# Nanobody variants at the helical face of an actinomycete RNA-binding protein

The nanobody covered a largely helical surface of its target, an RNA-binding protein from Actinomycetes. Leucine, isoleucine and alanine side chains formed a nonpolar patch there, bordered by acidic and basic residues. All binding effects described here, like the structures behind them, were computed by a structure prediction model and were not measured in a laboratory.

Target sequence: MALTKKQTKQLRAMANQLKPLVYVGKNDLTDSAIRQADETIEKRELIKGQVQDGSGMDAREAAERLADALGADVVQVIGNRFVLFRVSKRDDVEHIRLVRE

Starting nanobody sequence: EVQLVESGGGLVQPGGSLRLSCAASGFTFSDYNMGWFRQAPGQEREFVALIRWFHDRTDYEDSAKGRFTISRDNAKNTVYLQMNSLKPEDTGVYFCAAGGKFKTRPGSMSYWGQGTQVTVSS

This is the structural model for those sequences.
Amino acid sequence: MALTKKQTKQLRAMANQLKPLVYVGKNDLTDSAIRQADETIEKRELIKGQVQDGSGMDAREAAERLADALGADVVQVIGNRFVLFRVSKRDDVEHIRLVRE
Amino acid sequence: EVQLVESGGGLVQPGGSLRLSCAASGFTFSDYNMGWFRQAPGQEREFVALIRWFHDRTDYEDSAKGRFTISRDNAKNTVYLQMNSLKPEDTGVYFCAAGGKFKTRPGSMSYWGQGTQVTVSS
């Protein structure tokens, strides 16, 4: 279920307001970081992450690895930050209404 | 040496059920994402279901949702696929696959089983 160009643009605009909630540091992607990111993306659907100094990964590698681990889409990679999206399976969260096209 | 051994395939009528099992050895099972994929004659191998190493996270292809359930037993190094309400379109060779924590797609899977045949026919 790939995002369309229009949907990606929508999500990038929404992501401008987000603060990073996922951090990738010296220990790269630990098991606990992946579990925490999974819980966070399930609640919020759209999350921003940041690669900190001392990491062995750049932001694109971190985004791609985490997205694969979570089953998420990479929406954006800029500098040391990245944005991931995944539709939540929960009925009790506010789902992002993707534009159609 | 890594081995994935599928079992539980067979011939079943439409509407029937089968439970596939995949016994794993040669790696730390609890660290791996486990998946089921199927291949019909003349077709590419298709994703069916995935269960992650943090085992409460599952994904299914659209036609399997509500009919199939993937589960794992880390104590037995075994992954299962319960298939209910089977349709002729479900016919194919079902493969068990294992991928590391960052490997969830067919092309990214590290280890594959030999496959077990599932045939749904009246």

Residues were numbered sequentially along each chain, without an antibody numbering scheme. In the binder's CDR2 loop, Trp53 and Phe54 lay against target Ile34 and Arg35, while Arg57 paired with target Asp38 and Glu42. In CDR3, Phe102 covered target Leu29 and Ile34, and Lys101 and Arg105 paired with target Asp31 and Asp68, respectively. Each variant was built on and compared with the working design, the best sequence up to that point.

## The nonpolar patch and its borders

The first variant combined R52H in CDR2 with F102Y in CDR3 and ranked lower than the starting design. Binder Arg52 had hydrogen-bonded to the backbone of target Ala69 and Leu70, and Phe102 had rested against target Leu29, Ile34, Arg65 and Ala69. The variant could not be placed reliably, and the effects of its changes could not be separated.

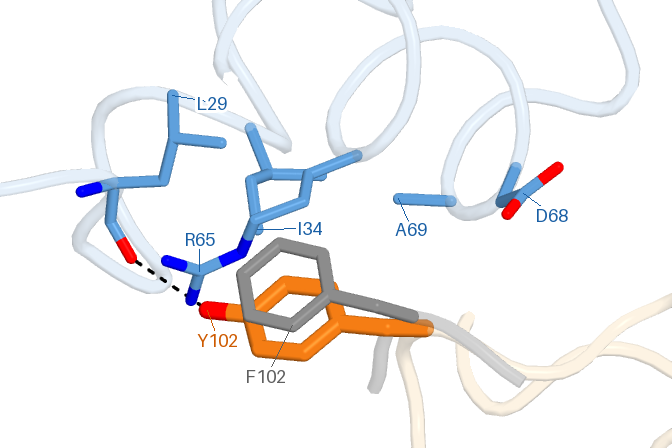
F102Y is shown with the old side chain in gray, the new one in orange, and target Leu29, Ile34, Arg65, Asp68 and Ala69 in blue. Dashes in these pictures mark polar contacts in a single prediction; only those that persist from model to model count as bonds in the text.

F102Y alone also underperformed in silico. Tyrosine adds a hydroxyl to the ring, and burying that polar group near target Leu29 and Ile34 may have been costly. The model settled on no dependable binding arrangement, so this remained an inference.

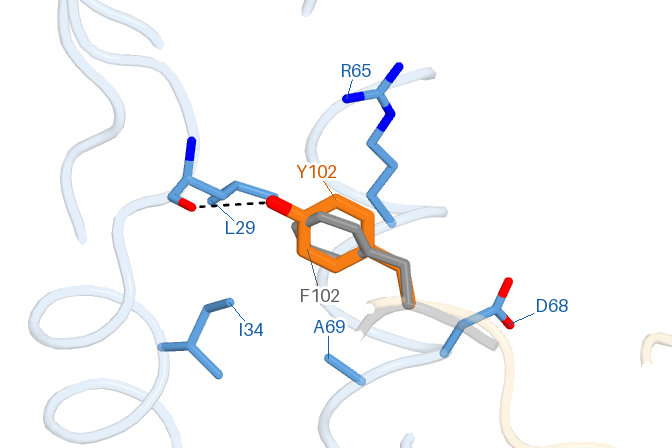
F102Y is shown among target Leu29, Ile34, Arg65, Asp68 and Ala69.

Pairing F54Y in CDR2 with K101Y in CDR3 gave a variant that ranked worse. Phe54 had contacted target Ile34, Arg35 and Asp38, and Lys101 had formed a salt bridge with target Asp31. One change added polarity at the patch and the other removed a complementary charge. With the new geometry uncertain, either could have been responsible.

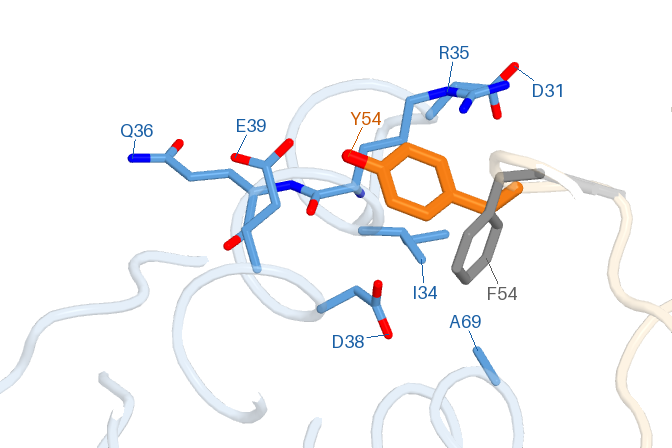
F54Y is overlaid on the working design's pose beside target Ile34, Arg35 and Asp38.

D59T in CDR2 with T104I in CDR3 scored below the working design. Threonine could not replace the salt bridge from Asp59 to target Lys89, and isoleucine lacked the hydroxyl through which Thr104 had bonded to the backbone of target Asp68. No trustworthy complex emerged to show which loss mattered.

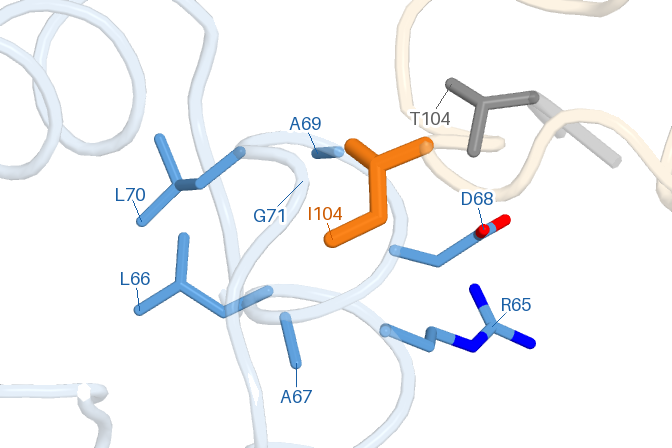
T104I is overlaid on the working design's pose near target Ala67, Asp68 and Ala69.

## CDR2 and the charged rim

H55E, in CDR2, ranked higher and became the working design. His55 had made no consistent contact, whereas Glu55 lightly brushed target Arg35 and Asp38. A negative charge near Arg35 may have helped, although so faint a contact explained little. Nearby, binder Arg57 traded its packing against target Asp38 for packing against Arg86 while keeping its salt bridges. Binder Phe54 drew away from target Arg35, and Arg52 lost its hydrogen bond to target Leu70.

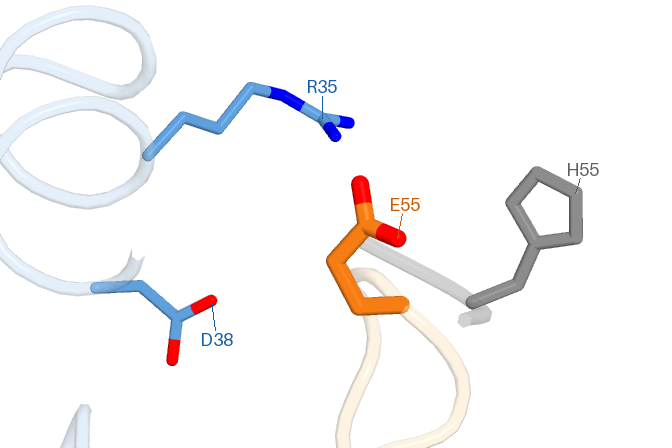
H55E is shown next to target Arg35 and Asp38.

With Glu55 in place, R57F in CDR2 and R105Y in CDR3 together ranked far lower. Arg57 had formed salt bridges with target Asp38 and Glu42, as had Arg105 with target Asp68. Neutral aromatic rings could not reproduce these pairings, a plausible reason for the drop, though the variant's position was unresolved.

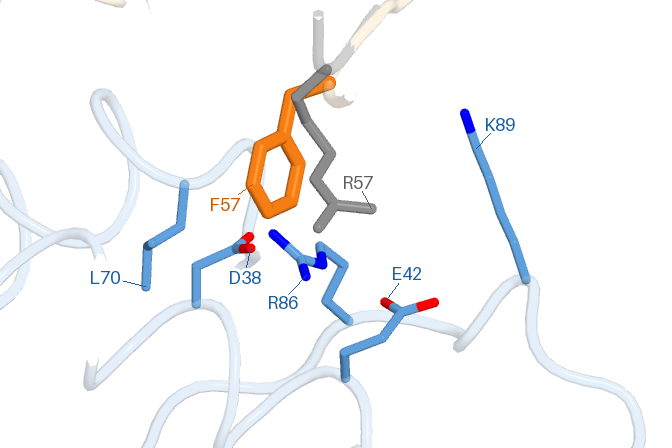
R57F is overlaid on the working design's pose among target Asp38, Glu42, Arg86 and Lys89.

## CDR3 and the flanking acidic residues

The CDR3 changes K101M and T104G underperformed by a wide margin. Methionine kept much of lysine's length but not the charge that had paired with target Asp31. Glycine removed a threonine side chain that by then only grazed target Asp68. The predicted complex was too uncertain to assign the loss to either.

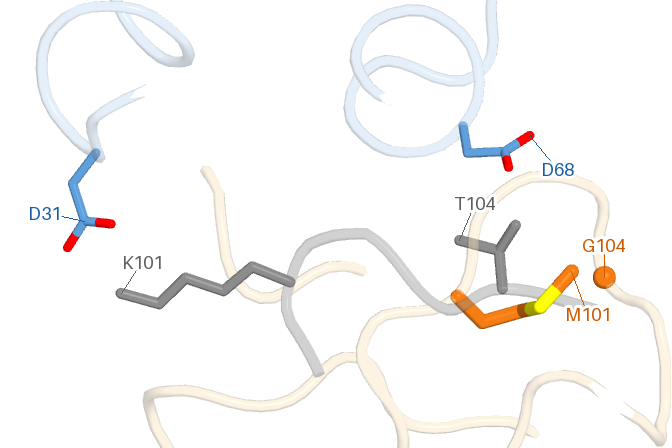
K101M and T104G are overlaid on the working design's pose with target Asp31 and Asp68.

F102L ranked worse than the working design. Leucine reached target Leu29, Ile34, Arg65 and Ala69 only loosely, where phenylalanine had fitted closely. Binder Phe54 regained contact with target Arg35, and Thr104 bonded to the backbone of target Asp68, but these gains did not compensate. A smaller nonpolar side chain apparently left the site underfilled.

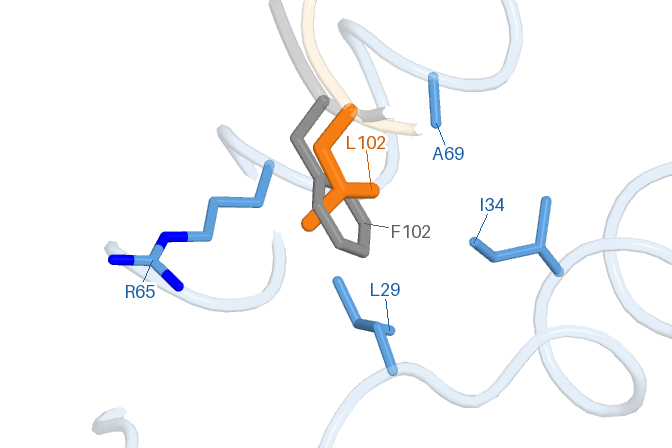
F102L is shown against target Leu29, Ile34, Arg65 and Ala69.

A variant carrying R57Y and T104R scored far below the working design. Tyrosine removed the positive charge facing target Asp38 and Glu42, and arginine put a long side chain at a position near target Asp68. Lost charge pairing and crowding were both possible causes, but the model offered no reliable placement to distinguish them.

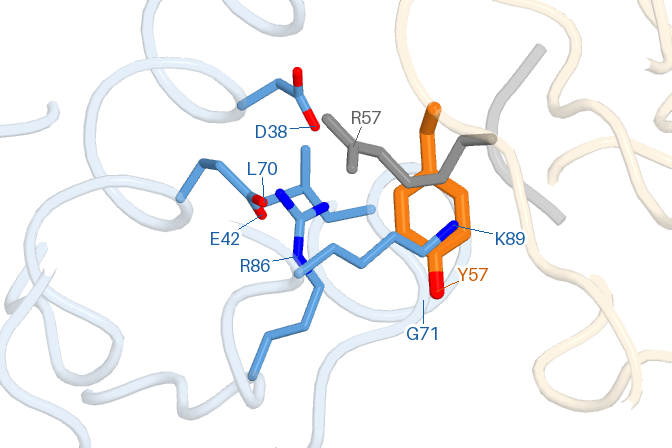
R57Y is shown with target Asp38, Glu42, Arg86 and Lys89.

T104G combined with S110E, both in CDR3, ranked far higher, and both changes joined H55E in the working design. Where Thr104 had only skimmed target Asp68, Gly104 formed a hydrogen bond with it, backbone to backbone. Position 110 made no lasting target contact as serine or glutamate. Binder Phe54 gained packing against target Arg35 and Asp59 a salt bridge with target Lys89, although Glu55 came near the like-charged target Glu39.

Glycine may have let the loop settle closer to the helix, but neither change was tested alone. Its presence here suggested that K101M had been the costly member of the earlier pair.

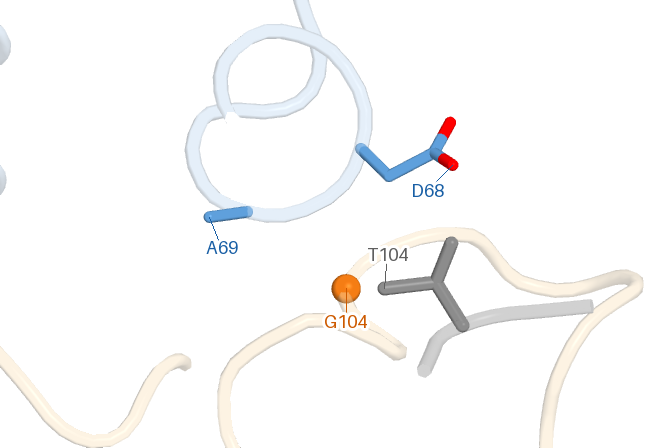
T104G is shown beside target Asp68 and Ala69.

R105K, in CDR3, ranked about level with the working design and was not carried forward. Lysine kept the salt bridge and packing with target Asp68 and the hydrogen bond to the backbone of target Ala72. It lost the bond to target Ala67 and gained contact with Gly71, while binder Arg52 lost its bond to target Ala69. Either long, positive side chain appeared adequate here.

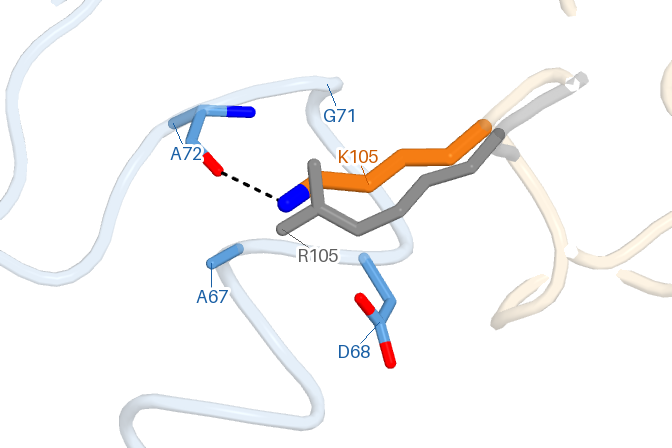
R105K is shown with target Ala67, Asp68, Gly71 and Ala72.

## The aromatic cluster and neighbouring charges

Together, R57N and F102H ranked far worse. Asn57 hydrogen-bonded to target Asp38 but offered none of arginine's salt bridges, and the smaller, more polar His102 made only glancing contact around target Leu29 and Ile34. Binder Arg52 also lost its bond to target Ala69. Poorer charge pairing and looser packing probably both contributed.

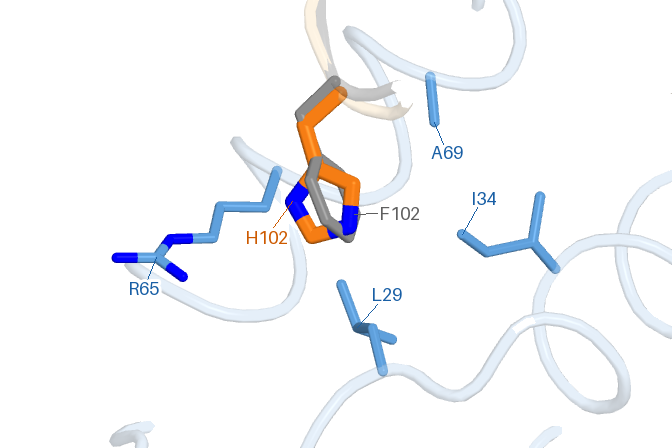
F102H is shown among target Leu29, Ile34, Arg65 and Ala69.

The CDR2 pair W53Q and E55T underperformed heavily in silico. Trp53 had spread across target Asp31, Ile34 and Arg35, and in this working design Glu55 formed a salt bridge with target Arg35. The changes removed both the broad ring and the charge. Any relief of repulsion from target Glu39 seemed insufficient, although the variant's own contacts could not be established.

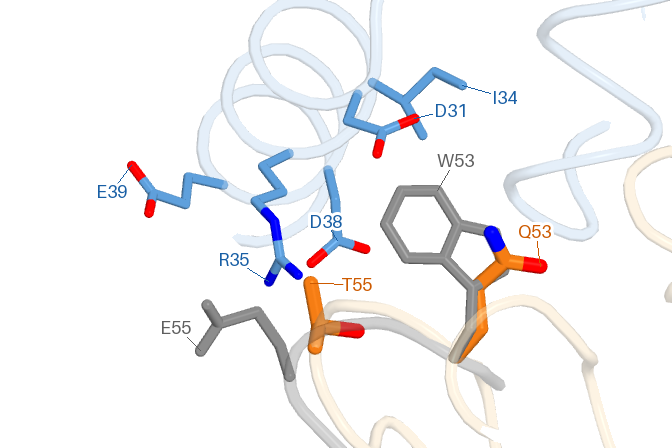
W53Q and E55T are overlaid on the working design's pose near target Asp31, Ile34, Arg35, Asp38 and Glu39.

F54M scored below the working design. Phe54 had spanned target Ile34, Arg35 and Asp38 on one helix and Ala69 and Leu70 on another. Methionine retained Ile34, Asp38 and Leu70 but lost Arg35 and Ala69, suggesting that a narrow, flexible chain covered this surface less well than a flat ring.

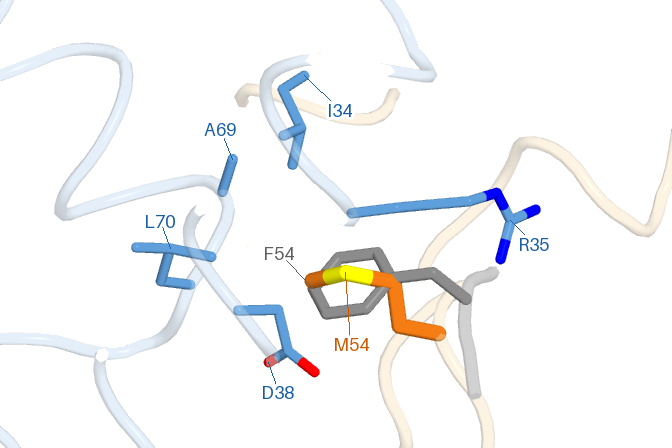
F54M is shown against target Ile34, Arg35, Asp38, Ala69 and Leu70.

## The helix end and the edge near target Lys89

R52M with E55G, both in CDR2, ranked lower. Arg52 had bonded to the backbone of target Ala69 and leaned on Leu70, whereas methionine scarcely reached Ala69. Gly55 gave up the salt bridge with target Arg35. Binder Phe54 also lost contact with target Ala69 and Leu70, and Thr58 lost its bond to target Lys89. New packing by Asp59 on target Lys89 and by Arg105 on target Gly71 did not make up the difference.

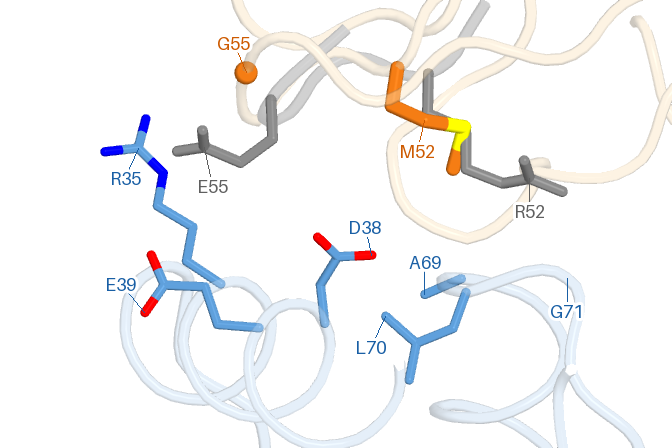
R52M and E55G are shown with target Arg35, Glu39, Ala69 and Leu70.

The single change R52F ranked worse as well. Phenylalanine still lay against target Leu70 but could not donate a hydrogen bond to the Ala69 backbone. Binder Phe54 lost its packing on target Ala69, as did Arg105 on target Asp68. Arginine probably suited this position because carbonyl groups exposed at the end of a helix favor a positively charged donor.

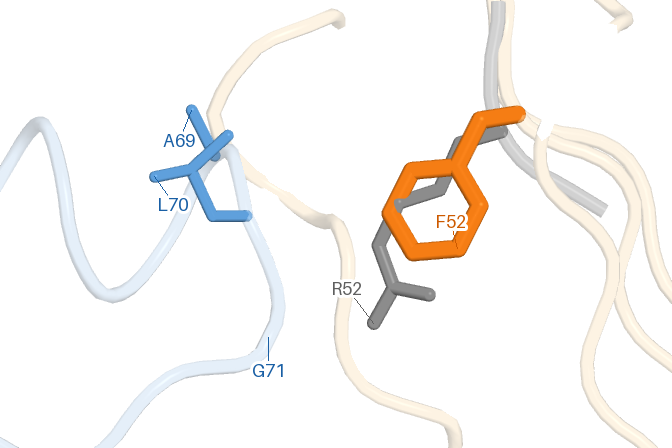
R52F is shown beside target Ala69, Leu70 and Gly71.

T58V in CDR2 with F102W in CDR3 underperformed the working design. Val58 kept the hydrogen bond to target Lys89, which used the binder's backbone, and Trp102 touched the same target residues as phenylalanine. The visible loss was at binder Arg52, which disengaged from target Ala69 and Leu70. The larger ring may have shifted the interface, but contacts at the changed positions did not explain the result.

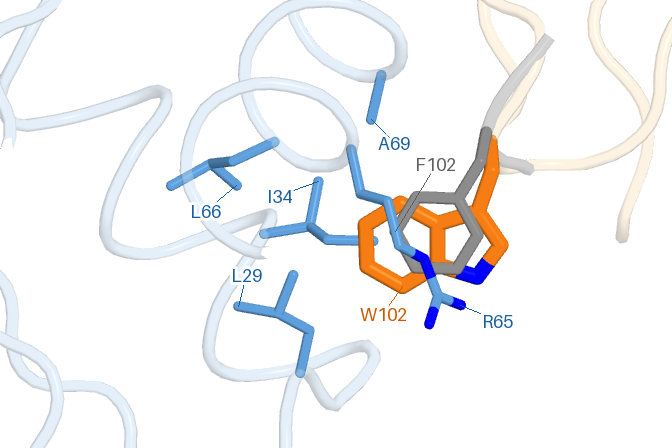
F102W is shown among target Leu29, Ile34, Arg65, Leu66 and Ala69.

R57H ranked lower. Histidine hydrogen-bonded to target Asp38 and stayed against Arg86, but the salt bridges with Asp38 and Glu42 disappeared. Binder Arg52 also lost contact with target Leu70, and Phe54 with target Arg35. Arginine's attraction to the acidic pair appeared to outweigh any repulsion from target Arg86.

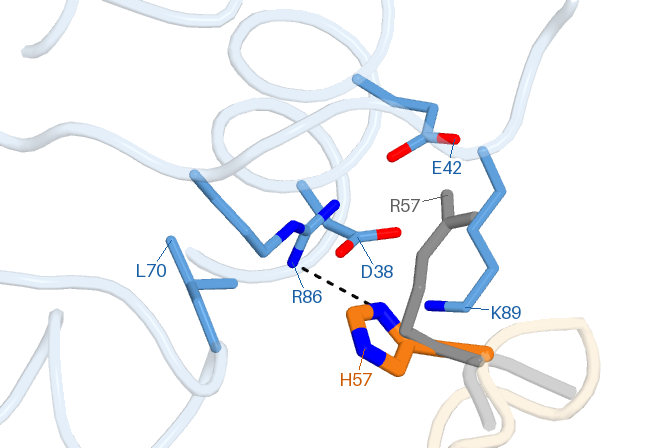
R57H is shown with target Asp38, Glu42, Leu70, Arg86 and Lys89.

## The interface as a whole

The best design carried H55E, T104G and S110E. It ranked far higher than the start, and its interface was predicted with moderate confidence.

Final nanobody sequence: EVQLVESGGGLVQPGGSLRLSCAASGFTFSDYNMGWFRQAPGQEREFVALIRWFEDRTDYEDSAKGRFTISRDNAKNTVYLQMNSLKPEDTGVYFCAAGGKFKGRPGSMEYWGQGTQVTVSS

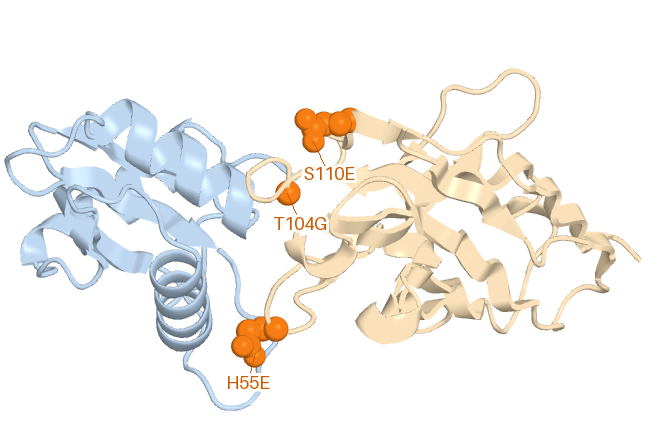
The final complex is shown with the target in pale blue, the binder in pale orange, and side chains that differ from the start as orange spheres.

The predictions favored an aromatic centre, with binder Trp53, Phe54 and Phe102 covering the patch formed by target Leu29, Ile34, Ala69 and Leu70. Phenylalanine was preferred to methionine at 54 and to leucine or tyrosine at 102. Support for Trp53 came only from its contacts and a paired change.

Around that centre, they favored complementary charges on the binder: Arg57 facing target Asp38 and Glu42, Glu55 facing target Arg35, arginine or lysine at 105 facing target Asp68, and probably Lys101 facing target Asp31. The target backbone at Asp68 and Ala69 was best met by a long hydrogen-bond donor at binder position 52 and by glycine at 104, although glycine's benefit was seen only alongside Glu110.

By these predictions, the changes to avoid were smaller or more polar side chains on the nonpolar patch and neutral replacements for the binder's charged contacts, most clearly Arg52 and Arg57.